# Nanobody substitutions against a HypC/HybG/HupF family chaperone

The target is a HypC/HybG/HupF family hydrogenase formation chaperone from Pseudomonadota.

Target sequence: MCIGIPMQVIEQRDLMALCRGRGREEMVNTMLIGPQEPGTWILNFIGSAREVLSEAEAKQTNDALDALEQIMNSDGEVDVDTYFADLADPNRKPGSFPGDQG

Starting nanobody, numbered sequentially along the chain: QWQLVESGGGLVQAGGSLRLSCTASGFTISSHWIAWYRQTAGNEREWVAFINAKGRPLYAKSVKGRFTISRDNAKNTVYLQMNSLKPEDTAVYYCATSRYDYSTGEPSAYWGQGTPVTVSS

The predicted pose of the binder on its target:
């Protein structure tokens, strides 16, 4: 899976943070974005926190991942390449504009 | 080559104050986060405070309200003002940053040598 996973920081430990999301706990590398307070949402991409998410952004990403899981469950004829491209498209996130990154 | 050098550590009585400095060379701090960590012998490093490139601070629960992090980009230095010190604040204090390596797509951590702080009861 090449899609980032929203996770919530539980505790910052050295350069890693214990995070929870989508039914798992994981130690996530935070070197790119720096240490984070408990409760912060982050986008975990293969064990690395790539950005800080707002609660709304985390919800939107989780909703997209939930939709993918439902489609994979209900029909084996889904075009996986097209679906993954749509899901990974940052334009699917409402409110995501160039220059609003902070 | 990127370097961070901490200074300002020492021995202080409980309830006292110290100001640590983290001075960078080989890069400018203006576009980088800087964080303070601390470590006692035989234990993992513990995050203490963080300041992003825009100057927004974050603090570990154990120091919030007692410690203040700040940056002075003109002096290429980050400060940690430590007030109301407690014996459990005794540690070697390190500052850290990361450098993004575009060729590998991965960040690398850079650490200072550490400055010892002892808080006596």
């Amino acid at each position: 899976m090449c899609i980032g996973i929203p996770m919530q920081v539980i505790e910052q430990r050295d350069l890693m943070a214990l995070c929870r999301g989508r039914g798992r706990e994981e130690m996530v590398n935070t070197m790119l974005i720096g240490p984070q307070e408990p409760g912060t949402w982050i986008l975990n991409f293969i064990g690395s926190a790539r950005e800080v998410l707002s609660e709304a952004e985390a919800k939107q990403t989780n909703d997209a991942l939930d939709a993918l899981e439902q489609i994979m469950n209900s029909d084996g004829e889904v075009d996986v390449d097209t679906y993954f491209a749509d899901l990974a498209d940052p334009n699917r996130k409402p409110g995501s504009f160039p220059g609003d990154q902070g | 080559q990127w370097q961070l050098v901490e200074s300002g550590g020492g021995l202080v009585q409980a309830g006292g104050s110290l100001r640590l400095s983290c001075t960078a060379s080989g890069f400018t701090i203006s576009s980088h986060w800087i964080a303070w960590y601390r470590q006692t012998a035989g234990n993992e490093r513990e995050w203490v405070a963080f300041i992003n490139a825009k100057g927004r601070p974050l603090y570990a629960k154990s120091v919030k309200g007692r410690f203040t992090i700040s940056r002075d980009n003109a002096k290429n230095t980050v400060y940690l003002q430590m007030n109301s010190l407690k014996p459990e604040d005794t540690a070697v204090y390190y500052c850290a940053t990361s450098r993004y390596d575009y060729s590998t797509g991965e960040p690398s951590a850079y650490w200072g040598q550490g400055t010892p702080v002892t808080v006596s009861s």

All structures and binding outcomes described here come from computation, not from experiment.

## A35W+K54S

With A35W in CDR1 and K54S in CDR2, the nanobody is predicted to bind more weakly than the starting design, which remains the template. Binder A35 rests against target P35, while K54 has no stable contact. The variant cannot be placed reliably on the target. Tryptophan may overfill the space beside the proline, although the two substitutions are not separated.

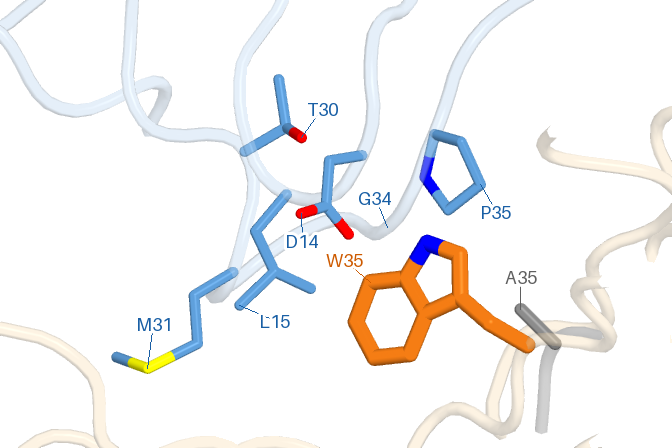
A35W, with the old side chain in gray, the new one in orange, and target residues including D14, L15 and P35 in blue. In every panel, a dashed line is a polar contact in that particular model; the text goes by what most predictions agree on, which may be fewer bonds.

## A35L

A35L alone is also predicted to bind more weakly. The defined contact with target P35 gives way to an uncertain binding mode, suggesting that even leucine is too large here. The template keeps alanine.

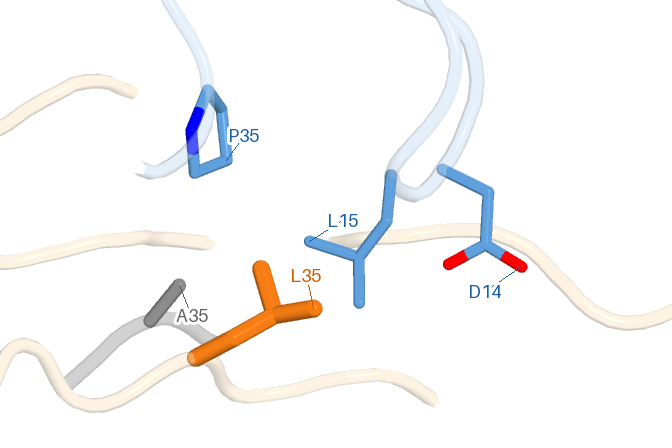
A35L beside target D14, L15 and P35.

## Y59F

The CDR2 variant Y59F is predicted to bind more tightly and becomes the template. The substitution removes a hydroxyl, but both residues only graze target E37, so the contacts leave the gain unexplained.

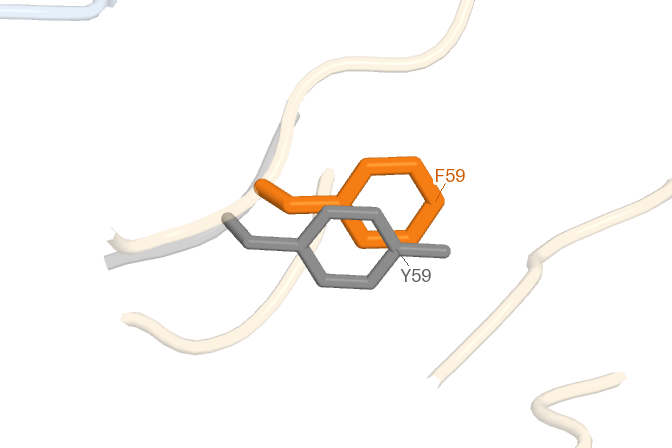
Y59F, with no target residue near enough to be drawn.

## S98A+P107V

Tighter binding is predicted for S98A+P107V, and both CDR3 substitutions are carried forward. Alanine gives up serine's hydrogen bond to the backbone of target M31 but still lies against that residue. Valine keeps proline's contact with M31 and loses the one with target L32. A more nonpolar surround may suit the methionine, though neither substitution can be credited alone.

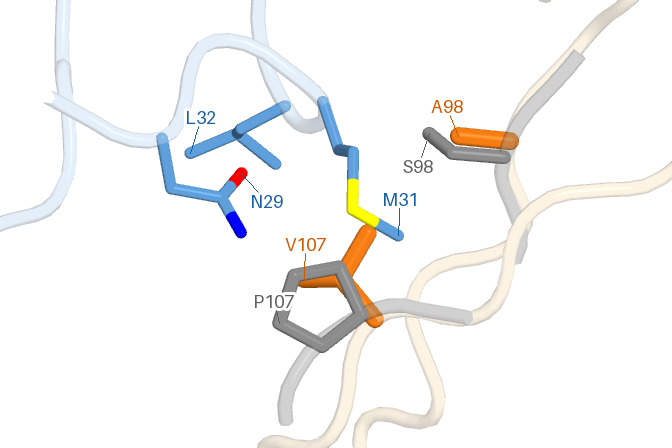
S98A+P107V near target N29, M31 and L32.

## W33Y+Y100T

The variant W33Y+Y100T is predicted to bind far more weakly and is set aside. In the template, W33 hydrogen-bonds to the backbone of target M31 and covers target M31, I33, G34 and P35, while binder Y100 meets target L32. With both side chains made smaller, no dependable pose emerges, plausibly because too much packing surface is lost.

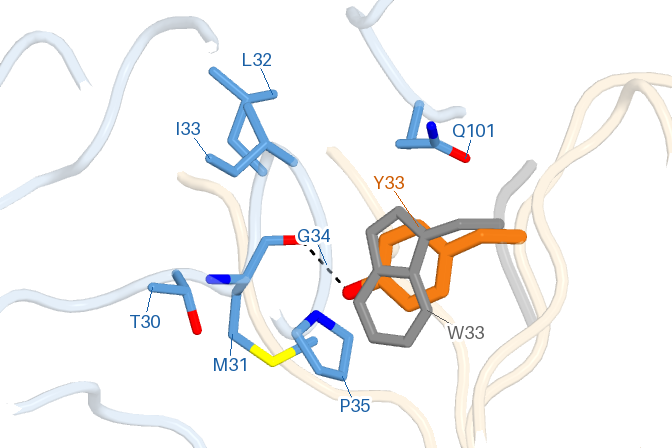
W33Y alongside the target stretch from T30 to P35.

## F50L+S108D

Combining F50L with S108D weakens predicted binding, leaving the template unchanged. Binder F50 touches target G34 and P35, whereas leucine reaches only P35. Binder position 108 skims target M31 as either serine or aspartate. Elsewhere, binder L58 loses target Q36 and V107 gains target L32. Either the missing aromatic ring or a new charge near the methionine could be responsible.

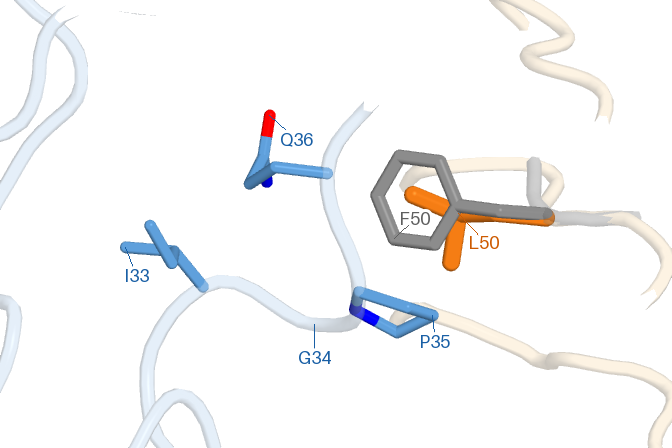
F50L next to target I33, G34, P35 and Q36.

## R56K+L58G

R56K+L58G, in CDR2, is predicted to bind far more tightly and becomes the template. Binder position 56 has no lasting contact before or after. Leucine 58 lies against target Q36 and E37, while glycine hardly reaches E37. Other binder residues gain, however: F59 forms a backbone hydrogen bond to E37, R45 packs against target D14, and V107 meets target L32. Removing the leucine may let the nanobody settle closer, but its effect is not isolated from R56K.

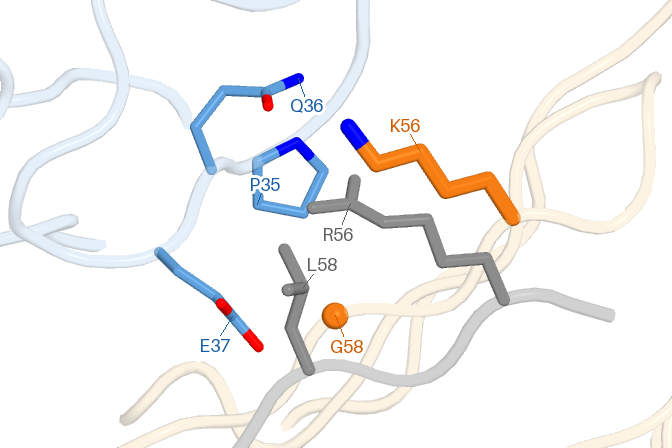
R56K+L58G with target P35, Q36 and E37.

## S31H+H32L

Predicted binding is essentially unchanged by S31H+H32L, and the pair is not retained. Neither original CDR1 residue engages the target consistently. The new histidine only brushes target D100 and the leucine finds no partner, as expected for peripheral positions.

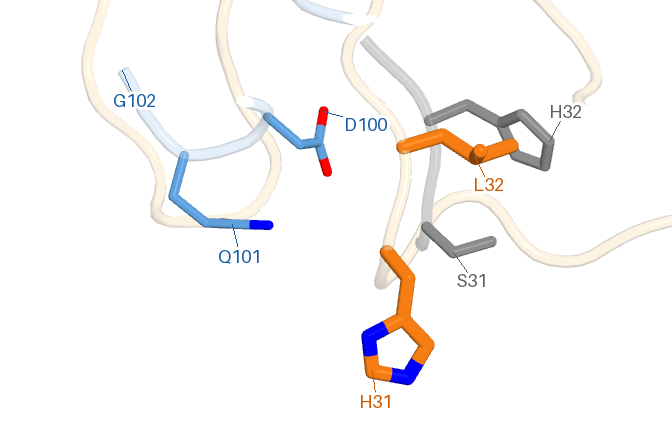
S31H+H32L near target D100, Q101 and G102.

## Y100L

Y100L is predicted to bind about as tightly as the template, which keeps tyrosine. Both side chains rest on target L32, so this contact seems to need neither an aromatic ring nor a hydroxyl.

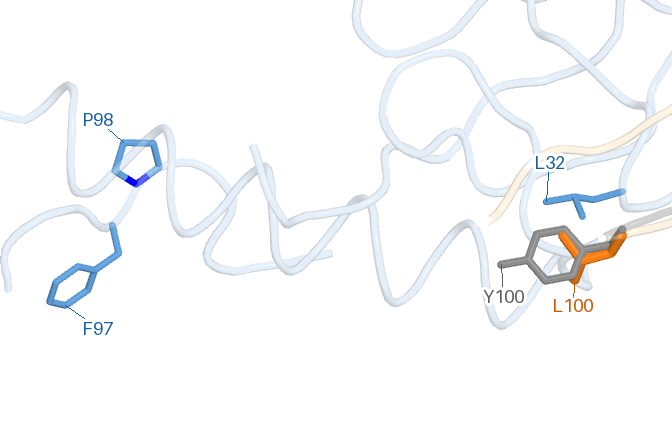
Y100L beside target L32, F97 and P98.

## I34M+F59Y

I34M+F59Y makes no appreciable difference to predicted binding and is not adopted. Binder position 34 stays out of steady contact, and tyrosine 59 preserves the backbone hydrogen bond to target E37. Such a bond need not depend on the side chain. The earlier advantage of phenylalanine may therefore depend on context, or its loss may be offset by I34M.

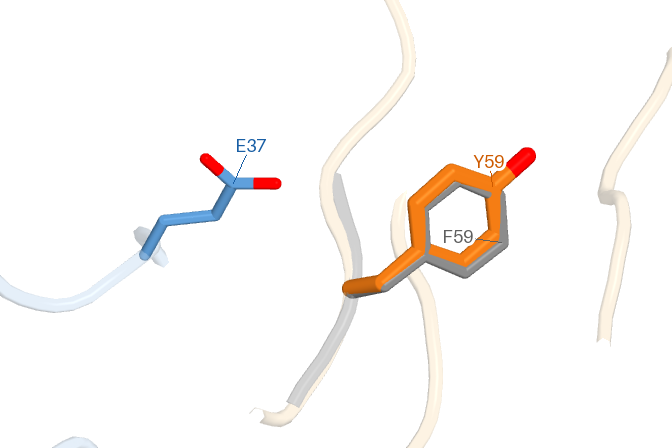
F59Y with target E37.

## W33M

On its own, W33M is predicted to bind far more weakly, so tryptophan stays. The hydrogen bond to target M31 and the packing that extends to P35 disappear, and the nanobody adopts another pose, with methionine against target L32 and R50. This isolates the importance of W33. A flexible thioether apparently cannot replace the broad indole and its hydrogen-bond donor.

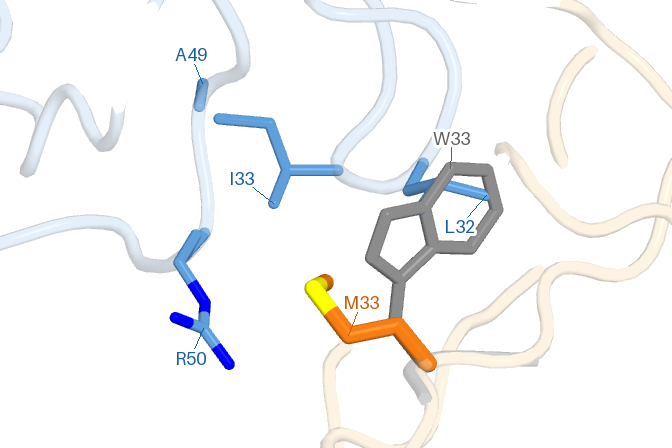
W33M near target L32 and R50, with the template overlaid on the variant's pose.

## W33P+F50Y

Weaker binding is predicted for W33P+F50Y, which is discarded. The pose shifts again. Proline meets target L32 and R50 in place of tryptophan's partners. Binder position 50 leaves target P35 for L32, I33 and E51, and hydrogen-bonds to the backbone of target V52. These new contacts appear not to make up for the original arrangement.

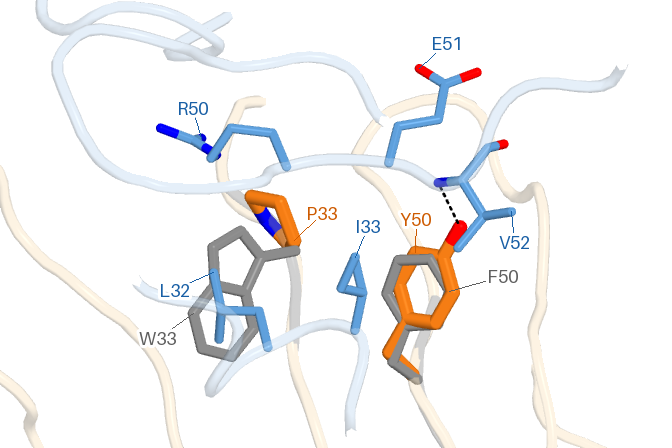
W33P+F50Y near target L32, I33 and R50 to V52, with the template overlaid on the variant's pose.

## A35R+Y102W

A nanobody carrying A35R+Y102W is predicted to bind far more weakly, and the template stands. Binder A35 touches target P35 and Y102 has no regular partner, but the variant's placement is too uncertain to assign contacts. A long, charged arginine probably fits poorly beside the proline, in line with the other enlargements of A35, although Y102W may contribute.

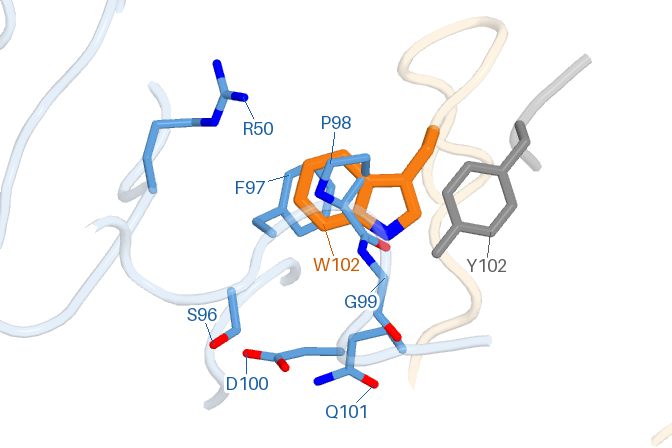
Y102W near target R50 and S96 to Q101, with the variant overlaid on the template's pose.

## W33S+G58H

Predicted binding falls sharply with W33S+G58H, and neither substitution is kept. In an altered pose, serine merely grazes target L32, replacing tryptophan's extensive contacts, and binder position 58 trades a faint contact with target E37 for one with V52. Losing the indole is a likely cause, though restoring bulk at position 58 could add to it.

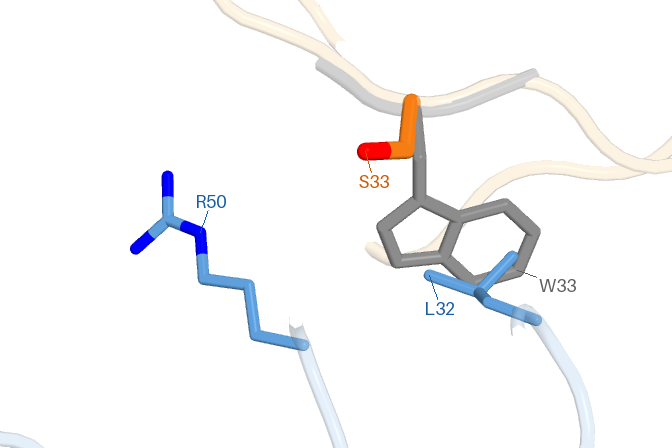
W33S near target L32 and R50, with the template overlaid on the variant's pose.

## F50Y+V107I

F50Y+V107I is level with the template in predicted binding and is not carried forward. Tyrosine keeps the contact with target P35 and adds packing and a hydrogen bond to Q36. Isoleucine, like valine, touches target M31 and L32. The extra hydrogen bond may only repay the cost of taking polar groups out of water.

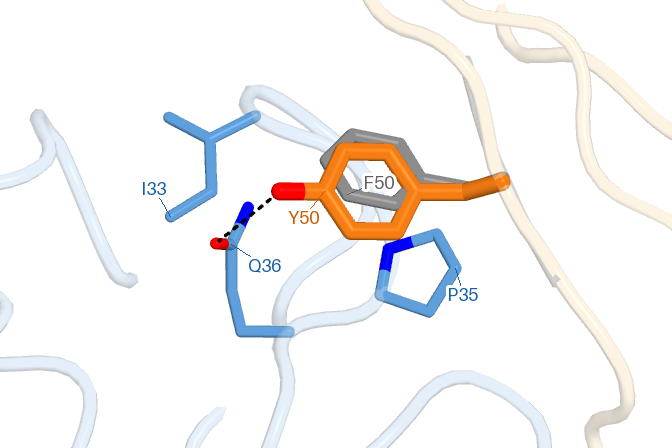
F50Y beside target I33, P35 and Q36.

## H32R

H32R leaves predicted affinity about where it was, and histidine remains. Neither side chain holds a contact with the target, so the added positive charge seems to find no partner.

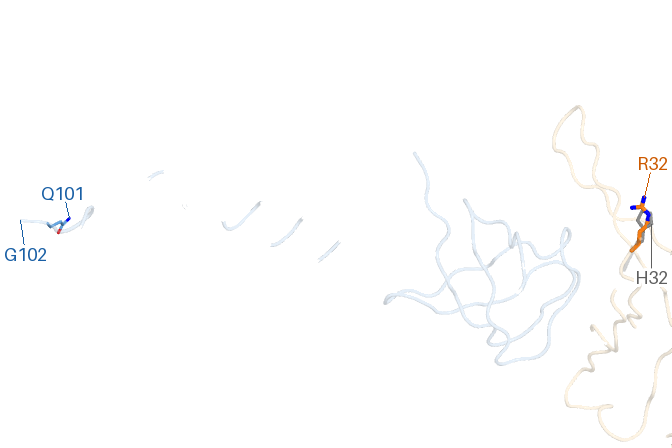
H32R near target Q101 and G102.

## S31Q+Y102L

The pair S31Q+Y102L is predicted to bind much like the template and is not taken up. Both binder positions lack persistent target contacts before and after, which probably explains their tolerance.

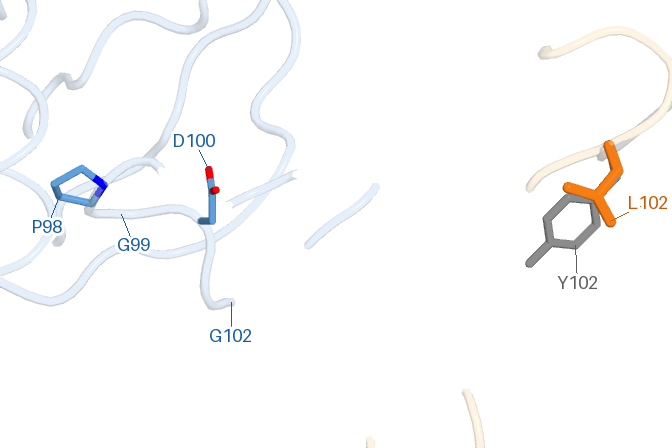
Y102L near target P98, G99, D100 and G102.

## A98V

Little change in binding is predicted for A98V, so the template keeps alanine. Valine sits against target M31 just as alanine does, suggesting room for a slightly larger nonpolar group but no benefit from it.

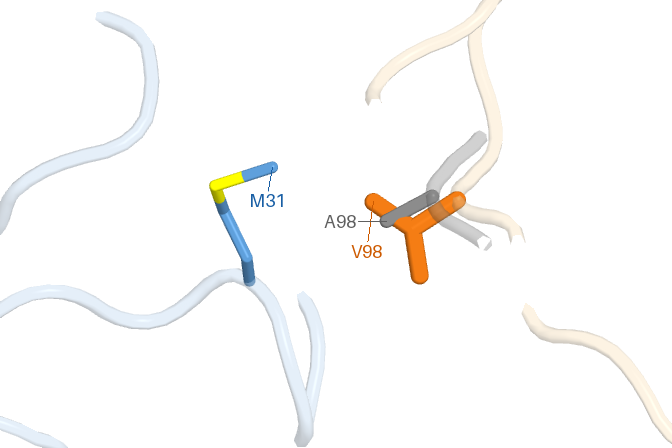
A98V against target M31.

## R56K+L58G+Y59F+S98A+P107V

The best design overall carries these five substitutions. It has a confidently modelled interface and is predicted to bind far more tightly than the starting nanobody.

Final sequence: QWQLVESGGGLVQAGGSLRLSCTASGFTISSHWIAWYRQTAGNEREWVAFINAKGKPGFAKSVKGRFTISRDNAKNTVYLQMNSLKPEDTAVYYCATARYDYSTGEVSAYWGQGTPVTVSS

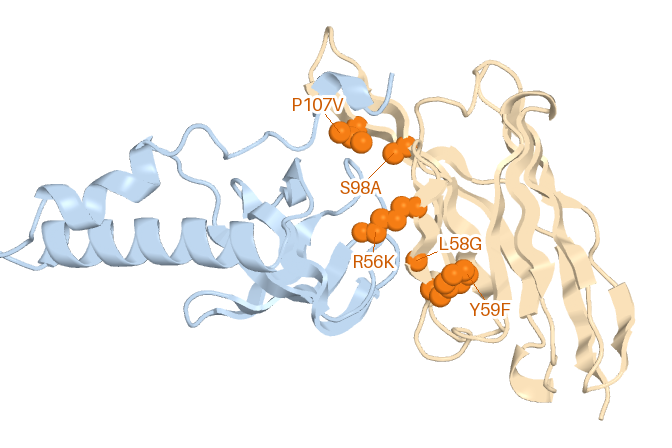
The final complex, with the target in pale blue, the binder in pale orange, and side chains that differ from the start as orange spheres.

The predictions favor a binder that fits closely over the target loop from M31 to E37. Binder W33 is central, supplying broad packing and a hydrogen bond to the target backbone. Target P35 is best met by a small alanine at binder position 35, apparently with an aromatic ring at 50. Target M31 and L32 suit nonpolar partners with some latitude: alanine or valine at binder position 98, tyrosine or leucine at 100, and valine or isoleucine at 107. Glycine at 58, introduced together with K56, accompanies the largest predicted gain and a backbone hydrogen bond from binder position 59 to target E37.

The nanobody's framework completes the modelled interface, although these residues are never varied. R45 and K64 form salt bridges with target D14 and E37, respectively, and Y37 hydrogen-bonds to the D14 backbone. Binder W47 covers target Q12 and P35 to E37, and W111 meets target L15.

Substitutions at the peripheral binder positions 31, 32 and 102 offer no predicted gain. Above all, the predictions argue against replacing W33 or enlarging A35, since every such variant loses or changes the pose and is expected to bind more weakly.